A nanobody against an AbrB/MazE/SpoVT family protein

Our target is an AbrB/MazE/SpoVT family DNA-binding domain-containing protein from Metabacillus idriensis, possibly just one domain of it: MQVNHDAAAVRIVELRTGGKITVPKPFRDMFLKDDRLVEISIKEGKYIVLHEFDYVKRTSNNLKLIGSRKIDLKGCLVIPNKARLALGIHEKDYLELHQEGEQIIKKYITNK

Our starting binder is a nanobody of 112 residues: EVQLVESGGGLVQAGGSLRLSCVASGITSISDFMAWYRQPPGNERDWVATIIDGFTNYADSVKGRFTVSRDNAKNTLYLQMNSLEPEDTATYYCWDFDKDIWGQGTLVTVSS

In silico complex, binder last:
């Protein structure tokens, strides 16, 4: 089976009502071993980072831990209101999801 | 209890500049994670800028015109606003992420 190498690098998701995003299967599969629990941090005042537990302790760097959330069975994840406020992200905005090592980094996509 | 106090607002002509300040009351320092928001008359609060440990991030509408900074010696957060436009008219608020508190706001009116 041929893997789509470009698609594995980036996905675009909408921030829906209630701060919800749908995490694509390739990305959410990283968290299956933790019962779909995800820690959420902010990196450099710009990026939301979804990561495994203890990742922040291991890296000891530019991450501000927000908390943990569970990806539901439909792949939905709630982005905490506090993280949304910190980055100026609103419902109906689009976010780029990037996979980098053991973490997913989201970027806010400004219109245009 | 800790309060944030904004100051430096006022009436300015288009093309002018203002510098806003935000300080915490009492003996508590402002956190290393701060943001500026603004609320135009009759509208919702909009994100302006965020600063975390010296890393900065700006809304597209203010990039290149506004600069957020911190003076640790004075325990003060600043927002330098240059090339002001009537659309910048709003009440400006600072937000301390760790304490999850907002200031009372300072009004900026930009006249044509």
């Amino acid at each position: 089976m041929q893997v789509n190498h470009d698609a594995a690098a980036v996905r675009i998701v909408e921030l829906r009502t209630g701060g919800k995003i749908t995490v694509p299967k390739p990305f959410r599969d990283m968290f299956l071993k933790d019962d779909r629990l995800v820690e959420i941090s902010i990196k450099e005042g710009k990026y939301i980072v979804l990561h495994e537990f203890d990742y922040v302790k291991r890296t000891s760097n530019n991450l501000k831990l927000i908390g943990s959330r569970k990806i539901d069975l439909k792949g939905c994840l709630v982005i905490p209101n506090k993280a949304r406020l910190a980055l100026g992200i609103h419902e109906k905005d689009y976010l780029e999801l990037h996979q980098e090592g053991e973490q997913i980094i989201k970027k806010y996509i400004t219109n245009k | 209890e800790v309060q944030l106090v904004e100051s430096g607002g006022g009436l300015v002509q288009a093309g002018g500049s203002l510098r806003l300040s935000c300080v915490a009351s009492g003996i508590t320092s402002i956190s290393d994670f701060m943001a500026w928001y603004r609320q135009p008359p009759g509208n919702e609060r909009d994100w302006v800028a965020t600063i975390i440990d010296g890393f900065t991030n700006y809304a597209d509408s203010v990039k290149g015109r506004f600069t957020v900074s911190r003076d640790n010696a004075k325990n003060t957060l600043y927002l330098q606003m240059n090339s002001l436009e009537p659309e910048d008219t709003a009440t400006y608020y600072c937000w301390d992420f760790d304490k999850d508190i907002w200031g009372q706001g300072t009004l900026v009116t930009v006249s044509s």

The site on the target includes a helical stretch from Lys82 to Leu87, strand residues such as Ile42, Lys46, Lys64 and Ile66, and loops at Glu44 and Gly45 and from Ser60 to Asn62. The nanobody meets it with all three CDR loops and part of its framework. We number sequentially along each chain, without an antibody numbering scheme. Every structure and every effect here comes from computer prediction, and none has been measured.

We begin in the binder's CDR3, with W95L and F97E. Trp95 rests against the target's Lys82, Leu85 and Ala86, while Phe97 touches its Lys64, Ile66 and Lys82. With these swaps, predicted affinity decreases, and we keep the starting design. The model cannot place the mutant with confidence. Trading two aromatic rings for a smaller side chain and a charge probably costs nonpolar contact, though we cannot apportion the blame.

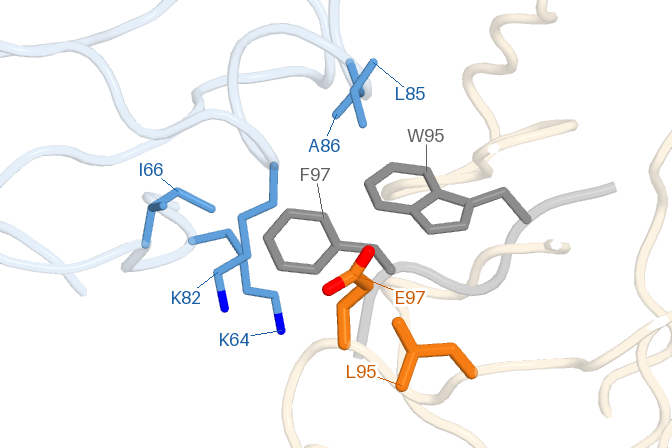
W95L and F97E beside target Lys64, Ile66, Lys82, Leu85 and Ala86, with old side chains gray, new ones orange and target residues blue. Dashes in these pictures mark polar contacts in a single prediction; the discussion ignores those that don't recur across predictions.

Next come F33W and F55L. Phe33, in CDR1, lies against target Ile42, Lys64 and Ala86, and Phe55, in CDR2, against target Glu44 and Asn62. This mutant is predicted to engage the target about as tightly as the best design so far, and is not kept. Trp33 gives up Ala86 and Leu55 gives up Asn62, so those contacts may matter little, or the swaps may offset each other.

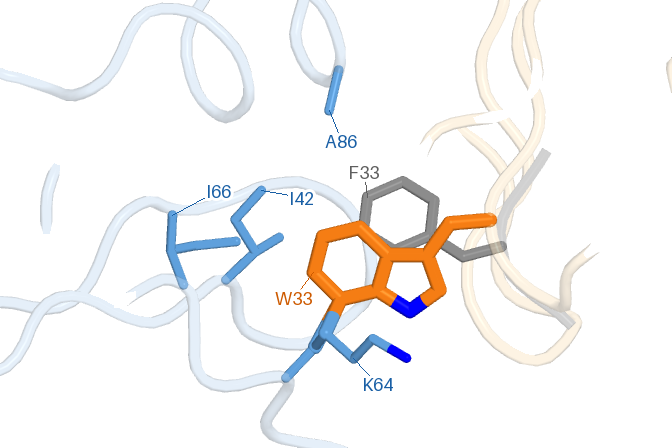
F33W with target Ile42, Lys64, Ile66 and Ala86.

Now consider N57D. Asn57, in CDR2, hydrogen-bonds to the backbone of target Gly45 and leans on target Lys46. The computed effect on binding is neutral, so asparagine stays. Aspartate still touches Lys46 but loses the hydrogen bond. Perhaps a negative charge near that lysine compensates, although no salt bridge appears.

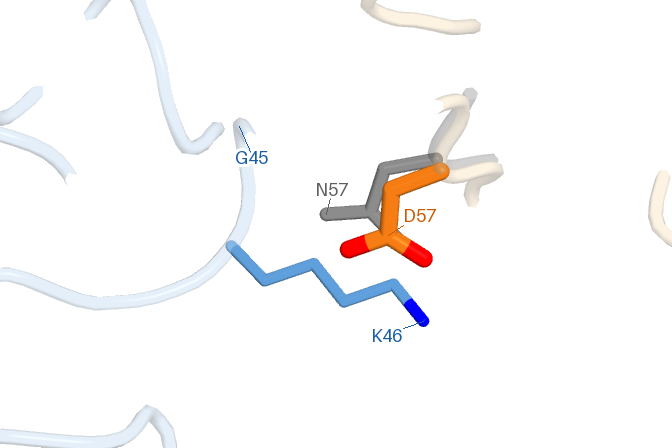
N57D with target Gly45 and Lys46.

At the same position, N57F puts a ring in place of the amide that meets target Gly45 and Lys46. The complex is expected to be far less stable, and we drop the swap. No reliable pose emerges. Since aspartate manages without the hydrogen bond, the likelier trouble is a bulky, nonpolar group so close to the target's backbone.

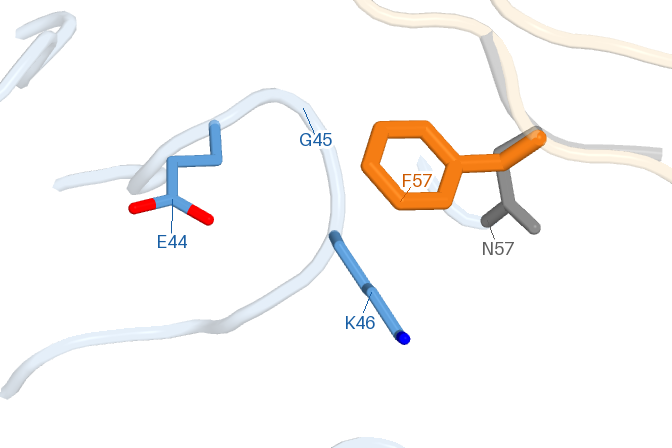
N57F with target Glu44, Gly45 and Lys46.

Back in CDR3, we try W95F and F97T, replacing the tryptophan on the target's helix and the ring that reaches its Lys64, Ile66 and Lys82. In this model, the pair appears to leave the binder far worse at binding, so it is set aside. The pose is again uncertain. Threonine is short and partly polar, and may cover this patch poorly, but position 95 has shrunk too.

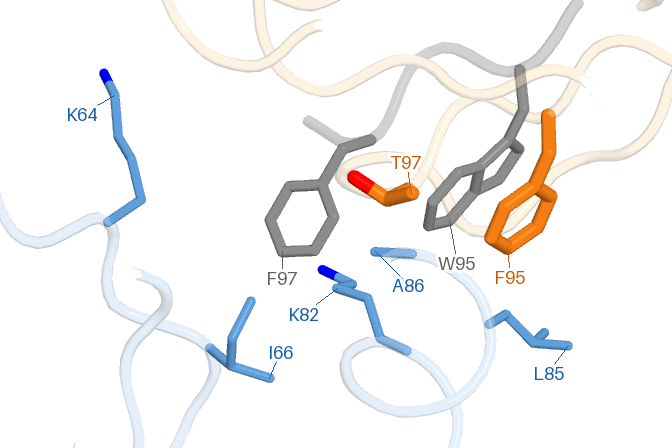
W95F and F97T with target Lys64, Ile66, Lys82, Leu85 and Ala86.

D98S removes a CDR3 aspartate that forms a salt bridge with target Lys64. Predicted affinity stays put, and we retain Asp98. Serine only grazes target Lys82, and the binder's Phe97 loses touch with Lys64. But the binder's Asp32 now bridges to that lysine, so one acid plausibly stands in for the other.

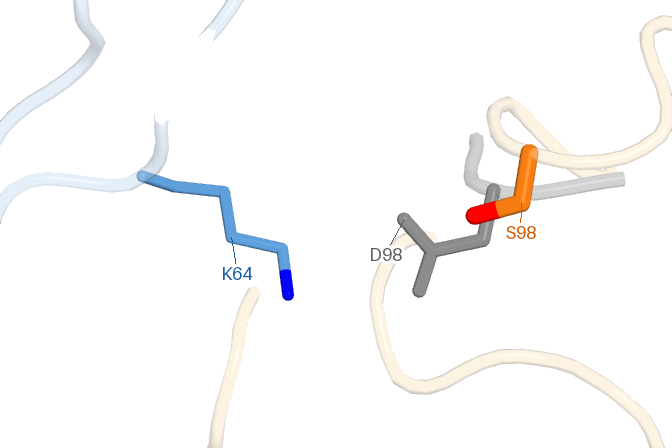
D98S with target Lys64.

With F55N, the ring lying on target Glu44 and Asn62 becomes a small amide. The mutant should, by prediction, hold the target about as tightly as the best design so far, which remains unchanged. Asparagine touches only Glu44, as leucine did. This position apparently needs neither a ring nor a nonpolar side chain.

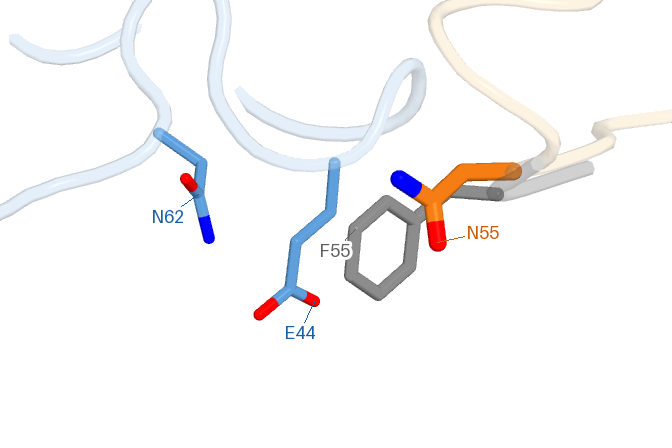
F55N with target Glu44 and Asn62.

Now we pair W95F with F97M, again replacing the rings that cover the target's helix and its Lys64 and Ile66. Judged against the best design so far, the modelled effect is neutral, and neither swap is adopted. Phe95 touches just target Leu85, Met97 settles on target Ala86, and the binder's Phe33 leaves target Ile42. Notice that this differs from the threonine mutant only at 97. That points to threonine as the earlier problem, and suggests that a longer nonpolar side chain suits the position.

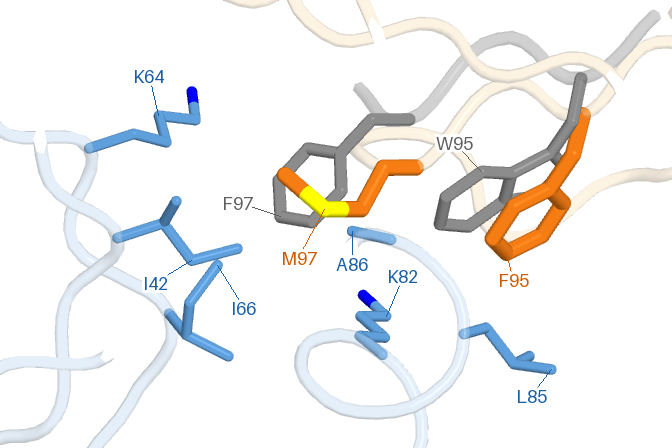
W95F and F97M with target Ile42, Lys64, Ile66, Lys82, Leu85 and Ala86.

The next mutant combines N57L and D100M. Asn57 meets target Gly45 and Lys46, and Asp100, in CDR3, rests on target Lys82. We get a prediction of a far less stable complex, and discard both swaps. There is no trustworthy pose to inspect. A nonpolar residue at 57 echoes the phenylalanine result, but removing an acid beside Lys82 could also contribute.

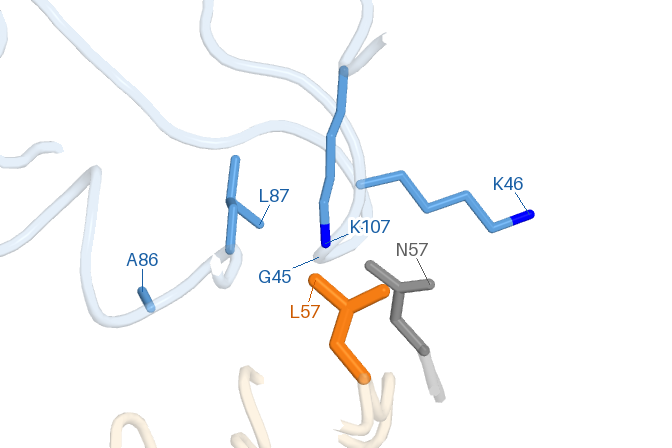
N57L with target Gly45, Lys46, Ala86, Leu87 and Lys107.

T50S takes a methyl group from a CDR2 threonine that hydrogen-bonds to the backbone of target Ala86. The model leaves this binder worse at binding the target, so threonine stays. The placement becomes uncertain, even though serine has a hydroxyl too. The methyl may help aim that hydroxyl or fill space, but the contacts cannot tell us.

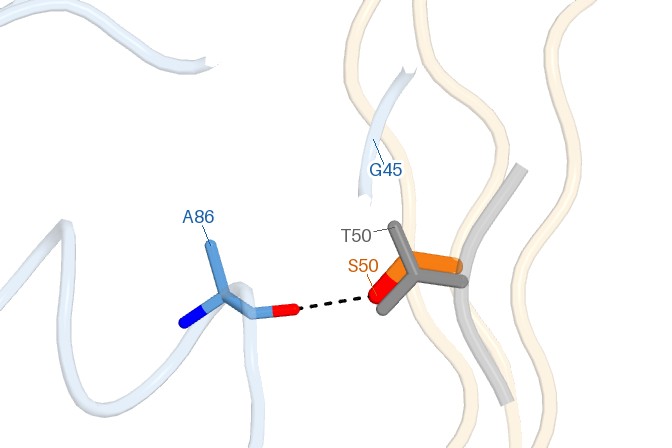
T50S with target Gly45 and Ala86.

Then comes F97L alone. Phe97 lies against target Lys64, Ile66 and Lys82, and its backbone hydrogen-bonds to Lys82. Predicted affinity increases, and this becomes the best design so far. Leucine keeps the hydrogen bond and nestles against Lys82 and Ala86 of the target. Elsewhere in the binder, Phe33 reaches target Ile66 and Trp47 hydrogen-bonds to the Ala86 backbone, while Trp95 loses Ala86 and Asp100 loses Lys82. A smaller but still nonpolar side chain may let the surfaces seat better.

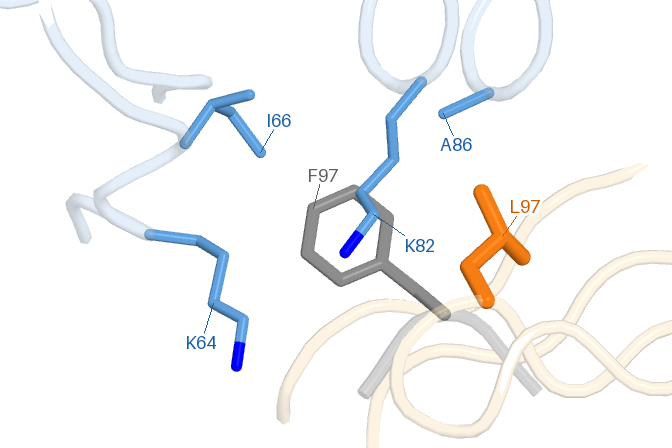
F97L with target Lys64, Ile66, Lys82 and Ala86.

Carrying Leu97 forward, we try F55W, enlarging the ring that began on target Glu44 and Asn62. The mutant is computed to engage the target about as tightly as the best design so far, and we keep phenylalanine. Tryptophan touches Glu44 alone. With small and large residues faring alike, this looks like a forgiving edge of the interface.

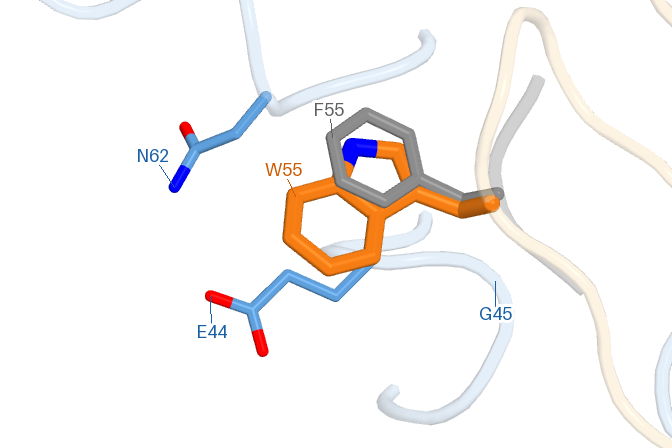
F55W with target Glu44, Gly45 and Asn62.

F33V and D53N arrive together. By now Phe33 contacts target Lys64, Ile66, Lys82 and Ala86, whereas Asp53, in CDR2, only brushes Lys64. The predicted effect on binding is an improvement, and both swaps go forward. Val33 touches only Lys64, and Asn53 hydrogen-bonds to the backbone of target Asn61. The binder's Asp32 gains a salt bridge to Lys64 and its Trp95 regains Ala86, although its Trp47 loses the hydrogen bond and its Ile52 leaves target Ile42 and Gly45. Valine may make room around the lysine, and an amide can donate a hydrogen bond where a carboxylate cannot, but we cannot credit either swap alone.

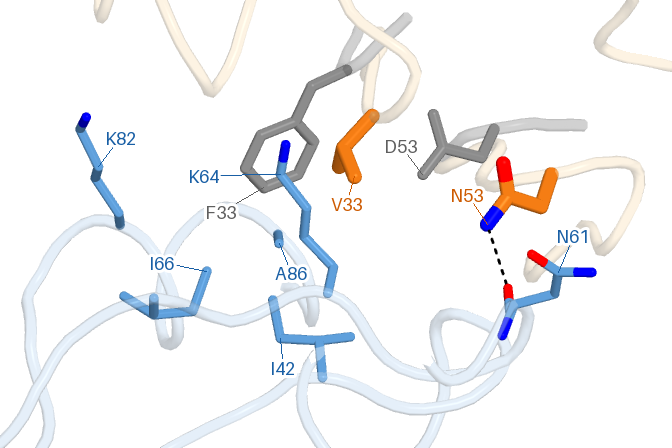
F33V and D53N with target Ile42, Asn61, Lys64, Ile66, Lys82 and Ala86.

On that design we make D98L. Asp98 has its salt bridge to target Lys64 and a backbone hydrogen bond to target Lys82. The modelled complex is far less stable, so aspartate stays. The model finds no convincing pose. Serine was tolerated here, albeit in the starting design, so lost charge may not be the whole story. A bulky nonpolar group between lysines may be the greater cost.

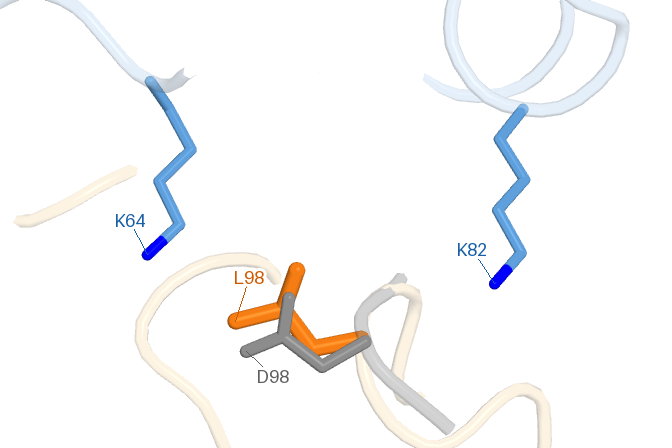
D98L with target Lys64 and Lys82.

Now take W95H and L97E. Trp95 covers target Lys82, Leu85 and Ala86, and Leu97 touches target Ile66 and Lys82. The pair appears, in this model, to leave the binder far worse at binding, and is rejected. We get no dependable pose. Despite the nearby lysines, both mutants carrying Glu97 fare poorly, which suggests this patch prefers nonpolar cover, though each also alters 95.

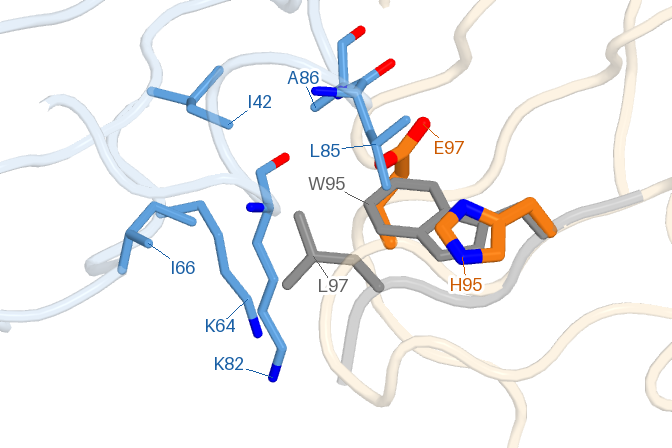
W95H and L97E, laid onto the earlier design's pose, with target Ile42, Lys64, Ile66, Lys82, Leu85 and Ala86.

I52F changes a CDR2 isoleucine that now sits against target Glu44 and Lys64. Affinity is predicted to increase, giving us a new best design so far. Phenylalanine keeps both contacts and spreads across target Asn61, Asn62 and Leu63, while the binder's Asn53 adds a hydrogen bond to Asn61. The broad ring probably fills space that isoleucine left open along this loop and strand.

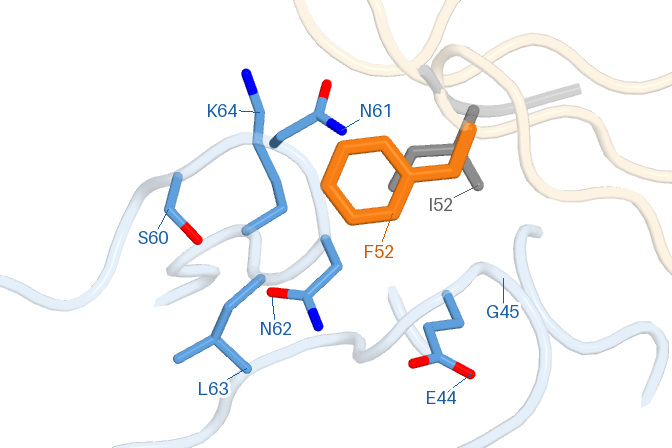
I52F with target Glu44, Gly45, Ser60, Asn61, Asn62, Leu63 and Lys64.

We turn to D32W and W95I. Asp32, in CDR1, forms a salt bridge with target Lys64, and Trp95 lies on the target's helix. This mutant is predicted to engage the target far less tightly than the best design so far, and is not kept. Trp32 moves to target Ser60 and Asn61, and Ile95 makes no consistent contact. The binder's Val33 leaves Lys64, its Phe52 slides from Asn61 toward target Ile42 and Gly45, and its Asn53 loses a hydrogen bond to Asn61. Losing either the salt bridge or the ring on the helix could explain the drop.

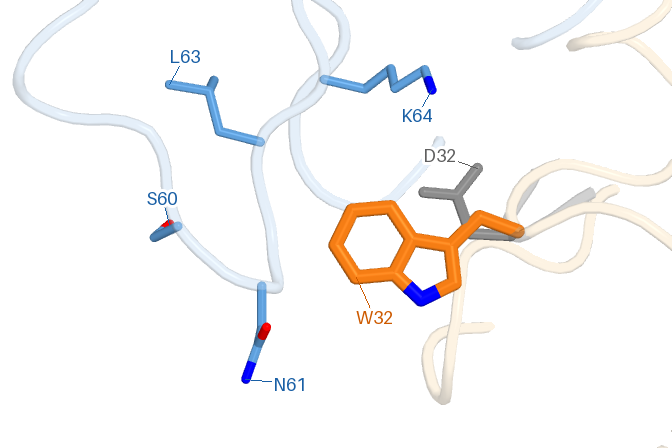
D32W with target Ser60, Asn61, Leu63 and Lys64.

The best design overall carries F33V, I52F, D53N and F97L. It has a confidently modelled interface and is predicted to bind far better than the starting nanobody.

Here is its sequence: EVQLVESGGGLVQAGGSLRLSCVASGITSISDVMAWYRQPPGNERDWVATIFNGFTNYADSVKGRFTVSRDNAKNTLYLQMNSLEPEDTATYYCWDLDKDIWGQGTLVTVSS

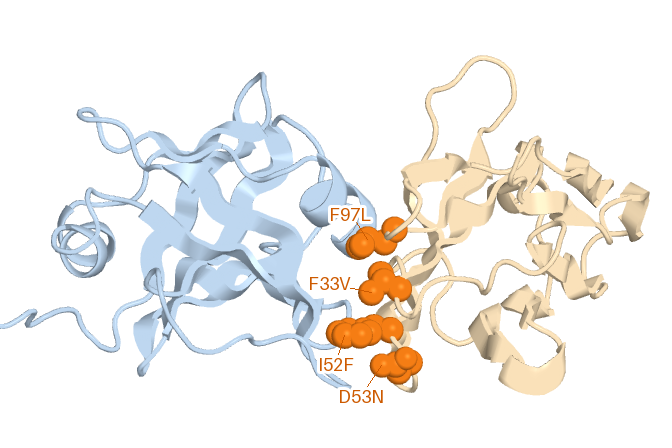
The whole final complex, with the target pale blue, the binder pale orange and the side chains that differ from the start as orange spheres.

So what does this target want? Around its helix, the predictions favor nonpolar cover: an aromatic residue at binder position 95, and leucine at 97, where phenylalanine and methionine are also workable. They favor threonine over serine at 50, bonded to the backbone of target Ala86. The binder's framework residues Tyr37, Trp47 and Trp102 also touch this region, though they go untested.

Around target Lys64, the predictions favor an acidic partner, supplied by the binder's Asp32 and Asp98. Along the target's Asn61 loop, they favor a broad ring at binder position 52, together with Asn53 and Val33, which are tested only as a pair. Binder position 57 does best small and polar, while 55 accepts a wide range. What they disfavor is nonpolar bulk at 57 or 98 and, on the evidence of double mutants, glutamate or threonine at 97 and loss of the ring at 95.